# Side-chain substitutions in a minibinder against a BamD-like protein

The target was the outer membrane lipoprotein BamD-like domain-containing protein from unclassified Ignavibacteria.

Target sequence: MKSYFVFFSLITLFLAGCGKSEKDQFEEANRLVQEKKYSAAISSFENIAKEFPTSDFAAKAFYEIAKIYQAGIVPGVDESASQEKAVEFYQKVFVNYPKFESAPSALFMSGFIQANNLGKYNEATITYQKFLQTFPNNELADDAKVELDNMGLSPEEIIAKHQTQFTIKK

Starting binder sequence: MSARERRLAAMTPAEQEFVAKIEEVRRLIAQTQRELAAVPPGSERAEILEEILELLRGQLARLKKYAKMFHLPGSPPVE

Computed backbone of the complex, before any changes:
């Protein structure tokens, strides 16, 4: 009796998991996002990365998890913890999939969150410097330089800094 | 409830922050434009104000670019 239950359960689990491509699993995870089932969507994206660690869909899955946490919409996760999770998953994209098309964007966004949402200016500086070292010709390279130059400054403080620099040159 | 209040309520916390930063930069642009109109053309003050406008317009463009990258689940389009 018990052996028959275990055998049946293993067969059902094995068959349910083996027939789906990483693309199909990714589309199912996205449907969970559309249904606002964010915790379940995160779990589904994590399973894609675990099952298919060399696929571009693993990189895409980590990127989608980061976006969910950045949105601040996961039930039971406060704003600061959510933004720290977003940084963690954006950096997993860069660290584990450095040639993935969105790896530069992921690294940039992790620096942006560190500076603008978490106030971690030293960490953000290191992140943006790593961006410029790794992706010096990326379309975000000039943006990273601007973010470094203006780290922690409000628009009004940026204006004041510029006016001081203009006066010194003249 | 106003249309603006309805739009804000439909956004994620992170999107609300981008909208607030964009609105702040737009106010500074408008203020700088008014100040530029009140000074002699070609004066040193006019040159400074024109450079500030270019800086602020660059900031606005970057915030809009980041908002597009900030393509978050469950959010209505910003545009």

All structures and effects on binding were computational predictions, and none was measured.

## 1. Met69 to Leu

The Met69 to Leu variant was built from the starting design, the initial baseline, and was predicted to bind neither more strongly nor more weakly. Both side chains rested against target Leu140 from the binder's helix 3, suggesting that either served this contact. Binder Lys65 gained a hydrogen bond to the target's Glu139 backbone, without evident benefit. The substitution was not kept.

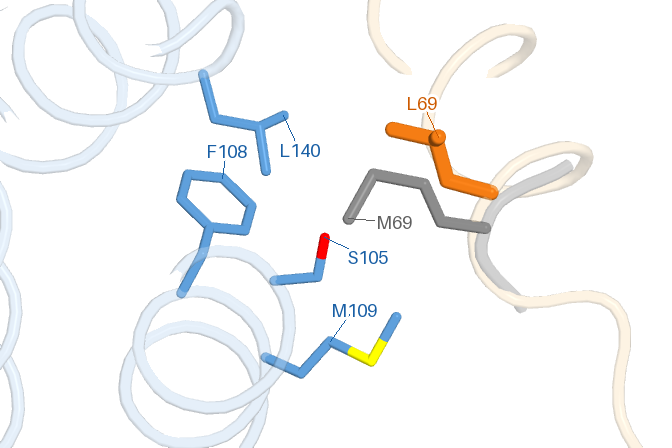
Binder Met69 (gray) to Leu (orange), with target Ser105, Phe108, Met109 and Leu140 in blue. Each close-up shows one of several predicted models, with close polar atoms joined by dashes; the text counts only contacts that most of the models share.

## 2. Tyr66 to Met

Carrying Tyr66 to Met in helix 3, the binder was predicted to bind worse than the baseline. Tyrosine had lain against target Phe108, Phe112 and Asp143 and hydrogen-bonded to Glu147. Methionine retained only the phenylalanines, and binder Glu17 lost its hydrogen bond to target Asn117. A flexible, nonpolar chain apparently filled this partly aromatic, partly acidic site less well.

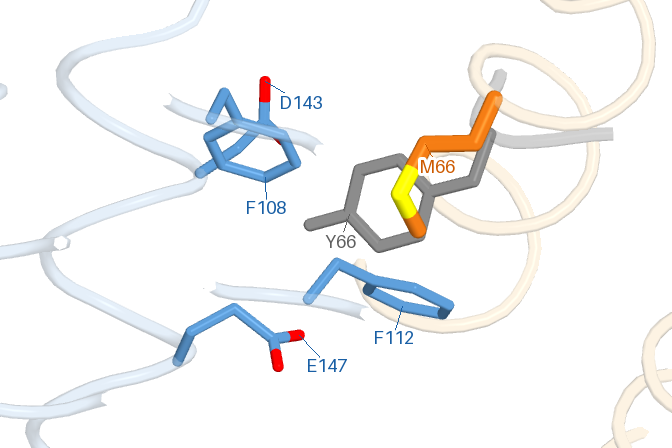
Tyr66 to Met, with target Phe108, Phe112, Asp143 and Glu147.

## 3. Leu28 to Tyr

Following Leu28 to Tyr in helix 2, predicted binding was unaltered. Both residues contacted target Pro155 and Glu156, so the larger ring and its hydroxyl found no additional partner. Leucine stayed.

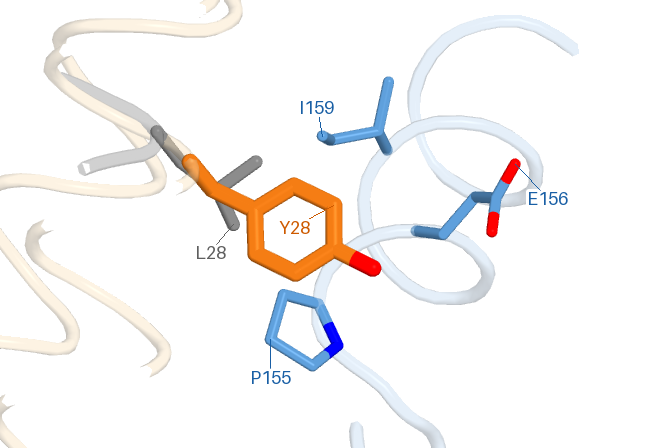
Leu28 to Tyr, beside target Pro155, Glu156 and Ile159.

## 4. Arg62 to Tyr

With Arg62 to Tyr in helix 3, modelled binding was far worse. Arginine had rested on target Asp143 and Val146. Tyrosine contacted target Phe112, Asp143 and Glu147, hydrogen-bonding to the last, while binder Tyr66 lost its own bond to that glutamate. Removing a positive charge beside acidic residues, and placing a rigid ring near Tyr66, may both have contributed.

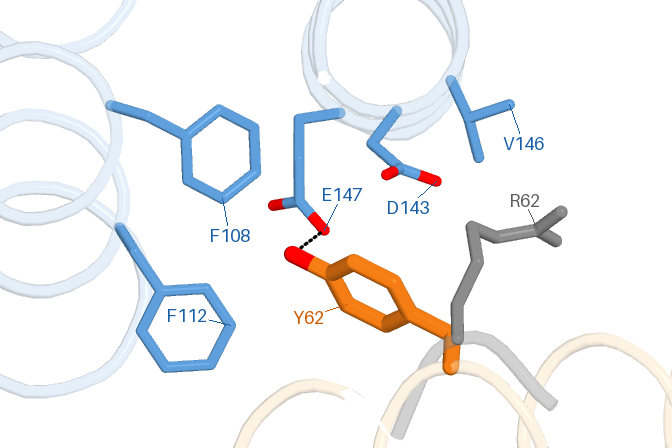
Arg62 to Tyr, with target Phe112, Asp143, Val146 and Glu147.

## 5. Arg62 to Lys

The Arg62 to Lys variant was predicted to be a weaker binder than the baseline. Lysine formed a salt bridge with target Glu147 but gave up arginine's packing against Asp143 and Val146. Charge alone therefore seemed insufficient. Both replacements at this position lost the target's Val146, hinting that arginine's reach and shape mattered.

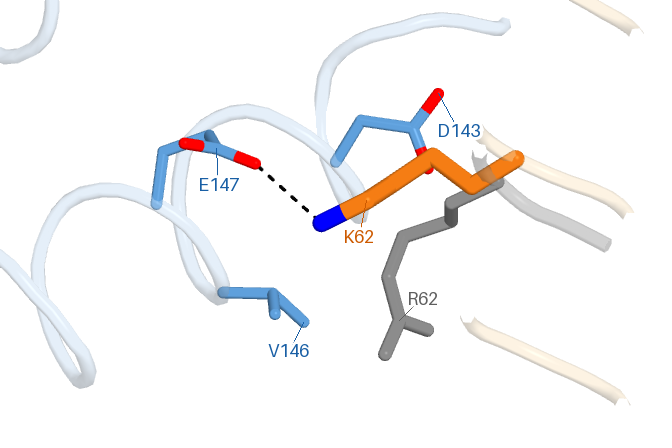
Arg62 to Lys, near target Asp143, Val146 and Glu147.

## 6. Leu56 to Phe

Carrying Leu56 to Phe in helix 3, the binder was expected to bind like the baseline. Either hydrophobic side chain covered target Ile159. Binder Tyr66 gained a hydrogen bond to target Asp143, while helix 2 lost contacts with target Pro155 and Glu156, changes that may have offset each other. The baseline stood.

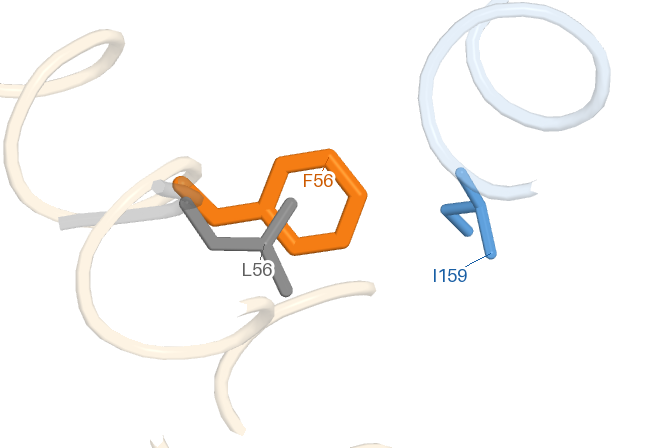
Leu56 to Phe, beside target Ile159.

## 7. Tyr66 to Arg

Following Tyr66 to Arg, computed binding was reduced. Arginine still met target Phe108 and Phe112 and made a salt bridge with Glu147, but, like methionine, it lost the packing against Asp143. Together, these variants suggested that the site preferred an aromatic ring even to a complementary charge.

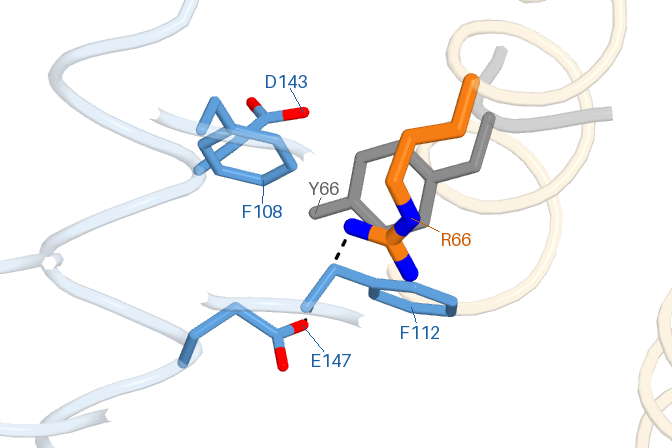
Tyr66 to Arg, with target Phe108, Phe112, Asp143 and Glu147.

## 8. Phe18 to Trp

With Phe18 to Trp in helix 2, predicted binding was unaffected. Each ring lay against target Phe112, so the larger indole added no partner, and binder Thr12 lost contact with target Ala71. Phenylalanine appeared sufficient and was retained.

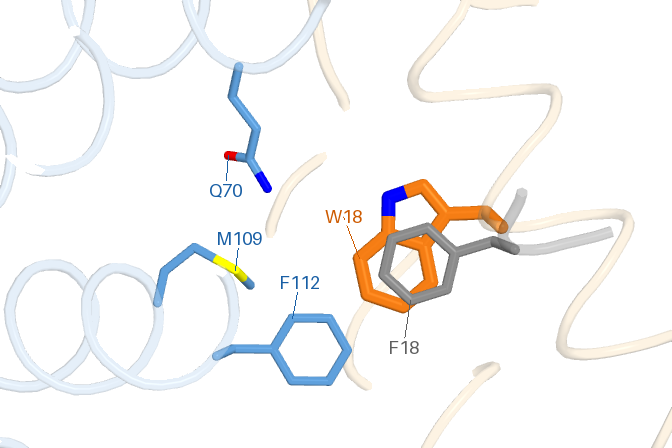
Phe18 to Trp, near target Gln70, Met109 and Phe112.

## 9. Lys65 to His

The Lys65 to His variant, altered in helix 3, was modelled as a weaker binder than the baseline. Lysine had formed a salt bridge with target Asp143, whereas histidine only grazed Leu140 and Asp143. Being shorter and mostly uncharged at neutral pH, histidine probably could not replace that ion pair.

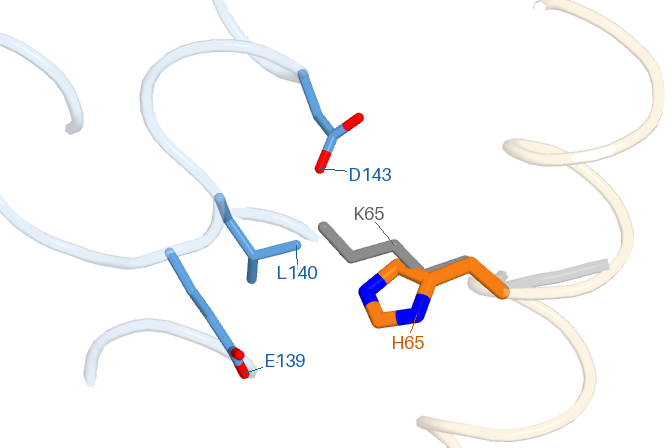
Lys65 to His, with target Glu139, Leu140 and Asp143.

## 10. Gln59 to Met

Carrying Gln59 to Met in helix 3, the binder was predicted to bind better and became the new baseline. Glutamine had scarcely reached target Pro155 and Ile158, while methionine settled against both. A nonpolar chain of similar length plausibly suited this hydrophobic patch better than an amide, which is costly to bury without hydrogen-bonding partners.

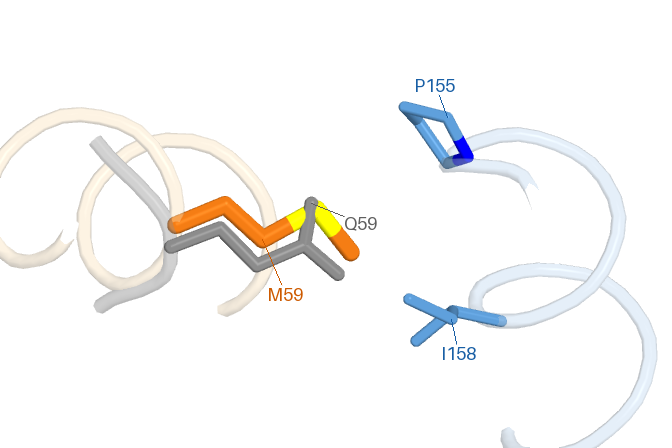
Gln59 to Met, beside target Pro155 and Ile158.

## 11. Leu55 to Phe

Following Leu55 to Phe in helix 3, predicted binding was reduced relative to the Met59 baseline. Phenylalanine added target Ile158 to leucine's contact with His162. Among other shifts, however, binder Arg62 lost a salt bridge that it made with target Asp143 in this baseline, and binder Tyr66 stopped packing against target Glu147. The ring's bulk may have disturbed the fit farther along the helix.

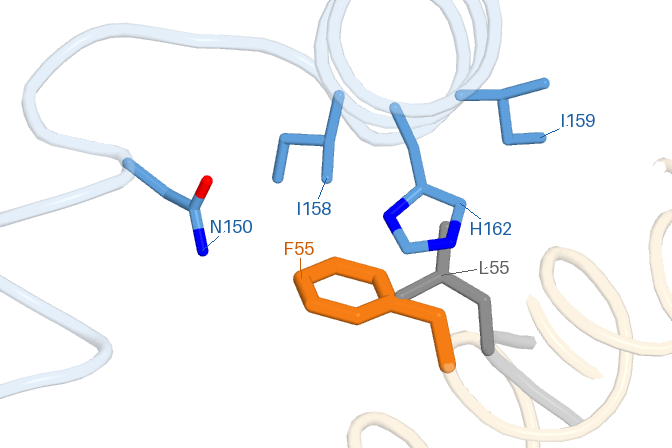
Leu55 to Phe, with target Asn150, Ile158, Ile159 and His162.

## 12. Ile48 to Leu

With Ile48 to Leu in helix 3, modelled binding was better, and the substitution was carried forward. Leucine kept isoleucine's contact with target Phe166 and also reached Gln163, while binder Glu44 came to rest on the same phenylalanine. Moving the side chain's branch point outward may have improved the fit, and leucine also favors helices. The gain came despite loss of the salt bridge between binder Arg62 and target Asp143.

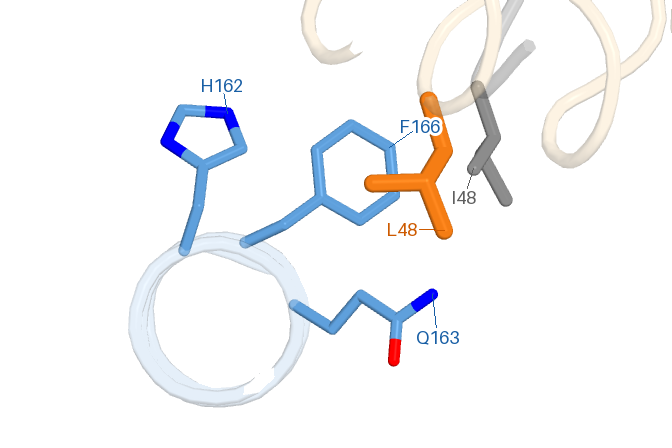
Ile48 to Leu, near target His162, Gln163 and Phe166.

## 13. Glu44 to Met

The Glu44 to Met variant was built from the Leu48 baseline and was predicted to be neither stronger nor weaker. Both helix 3 side chains lay against target Phe166 and Lys170, suggesting little preference between acidic and nonpolar residues here. Glutamate remained.

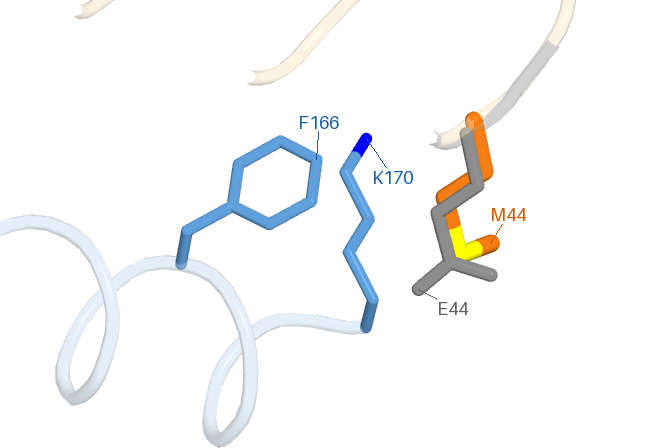
Glu44 to Met, with target Phe166 and Lys170.

## 14. Leu55 to Tyr

Carrying Leu55 to Tyr, the binder was expected to bind worse than the baseline, in which leucine touched target Ile158 and His162. Tyrosine preserved both contacts and added a hydrogen bond to target Asn150, so the contacts did not explain the decline. As with phenylalanine, an aromatic ring may have been too bulky.

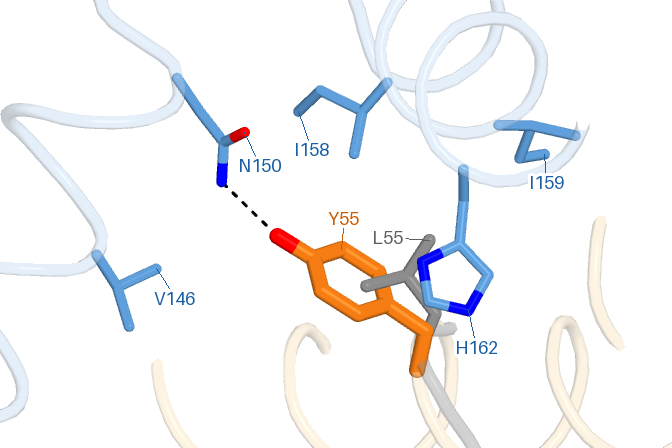
Leu55 to Tyr, near target Asn150, Ile158 and His162.

## 15. Phe70 to Ile

Following Phe70 to Ile at the end of helix 3, predicted binding was enhanced, and this variant became the baseline. Isoleucine kept the contact with target Met109 and added Gln70. Binder Tyr66 and Pro73 gained packing against target Met109 and Val33, respectively, so the smaller side chain perhaps let the region sit closer. Tyr66 lost its hydrogen bond to target Glu147, implying that this bond was dispensable.

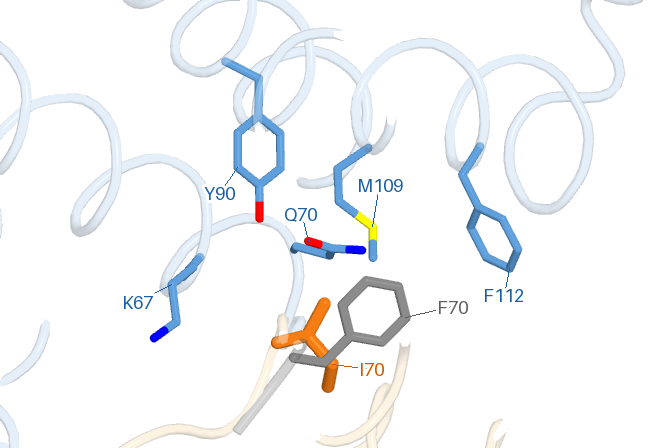
Phe70 to Ile, with target Lys67, Gln70, Tyr90, Met109 and Phe112.

## 16. Pro13 to Lys

With Pro13 to Lys at the start of helix 2, computed binding was unaffected. Proline had only brushed target Ala71, Gly72 and Ile73. Lysine made a main-chain hydrogen bond with target Ala71 and a salt bridge with Glu79, but competition from water may have limited their value. It was not adopted.

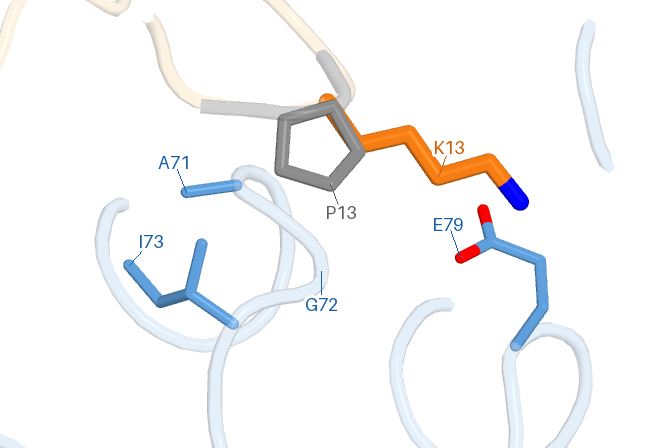
Pro13 to Lys, beside target Ala71, Gly72, Ile73 and Glu79.

## 17. Arg45 to Glu

The Arg45 to Glu variant was predicted to bind about as strongly as the baseline and was set aside. From helix 3, arginine had only skimmed target Gln163, and glutamate made no persistent contact. This marginal location probably explained why charge reversal was tolerated.

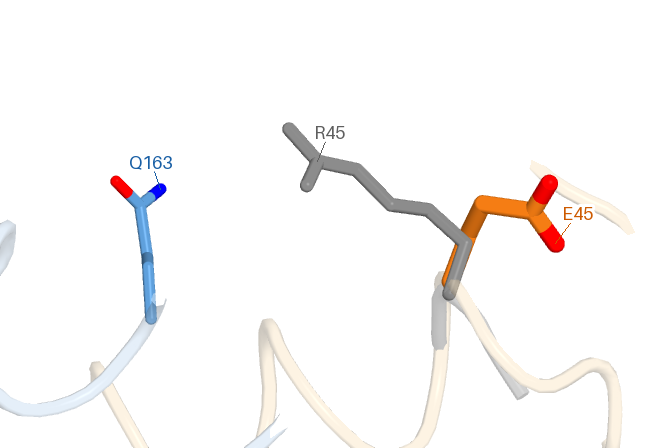
Arg45 to Glu, with target Gln163.

## 18. Thr12 to Ser

Carrying Thr12 to Ser in the loop before helix 2, the binder was predicted to bind like the baseline. Lacking threonine's methyl group, serine kept the contact with target Ala71 but lost Ile73, which evidently contributed little here. Threonine was retained.

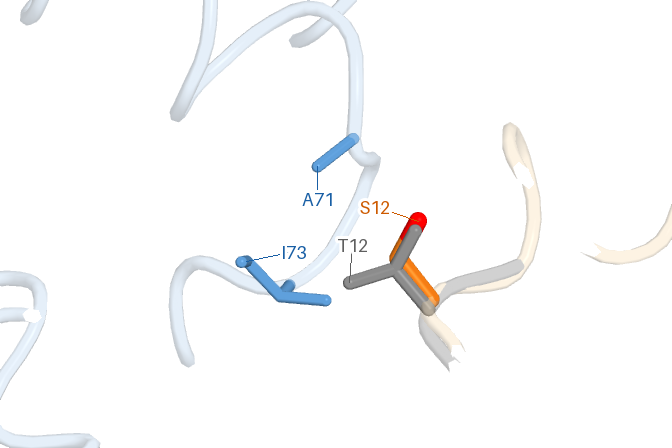
Thr12 to Ser, near target Ala71 and Ile73.

## The final design and the target's preferences

The best design combined Gln59 to Met, Ile48 to Leu and Phe70 to Ile. It was predicted to bind far better than the starting design, and its interface was modelled with confidence.

Final binder sequence: MSARERRLAAMTPAEQEFVAKIEEVRRLIAQTQRELAAVPPGSERAELLEEILELLRGMLARLKKYAKMIHLPGSPPVE

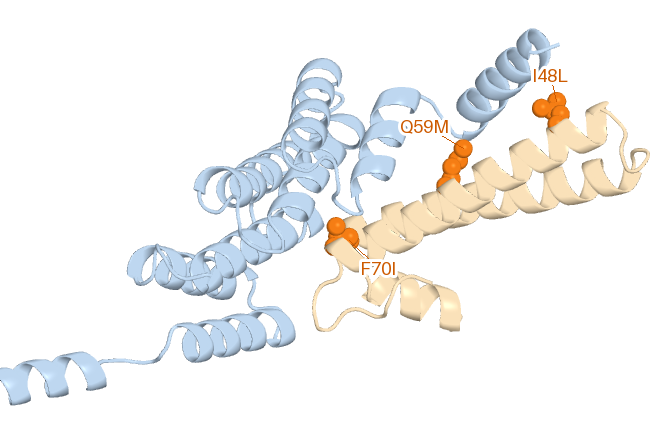
The final complex, with the target in pale blue, the binder in pale orange and the substituted side chains as orange spheres.

The predictions favored an interface carried mainly by binder helix 3, with nonaromatic, hydrophobic side chains fitted along it: Leu48 against target Gln163 and Phe166, Met59 against target Pro155 and Ile158, and Ile70 against target Gln70 and Met109. Around the target's acidic Asp143, they favored arginine at binder position 62, a salt-bridging lysine at 65, and tyrosine at 66, whose ring also met target Phe108 and Phe112.

The predictions argued against replacing those three residues with the alternatives tried, even when charge was conserved, and against aromatic rings in place of binder Leu55. Larger rings at binder positions 18, 28 and 56 brought no predicted gain, nor did the substitutions at 12, 13, 44, 45 and 69. Overall, the models rewarded well-shaped nonpolar packing more than added bulk or extra polar bonds.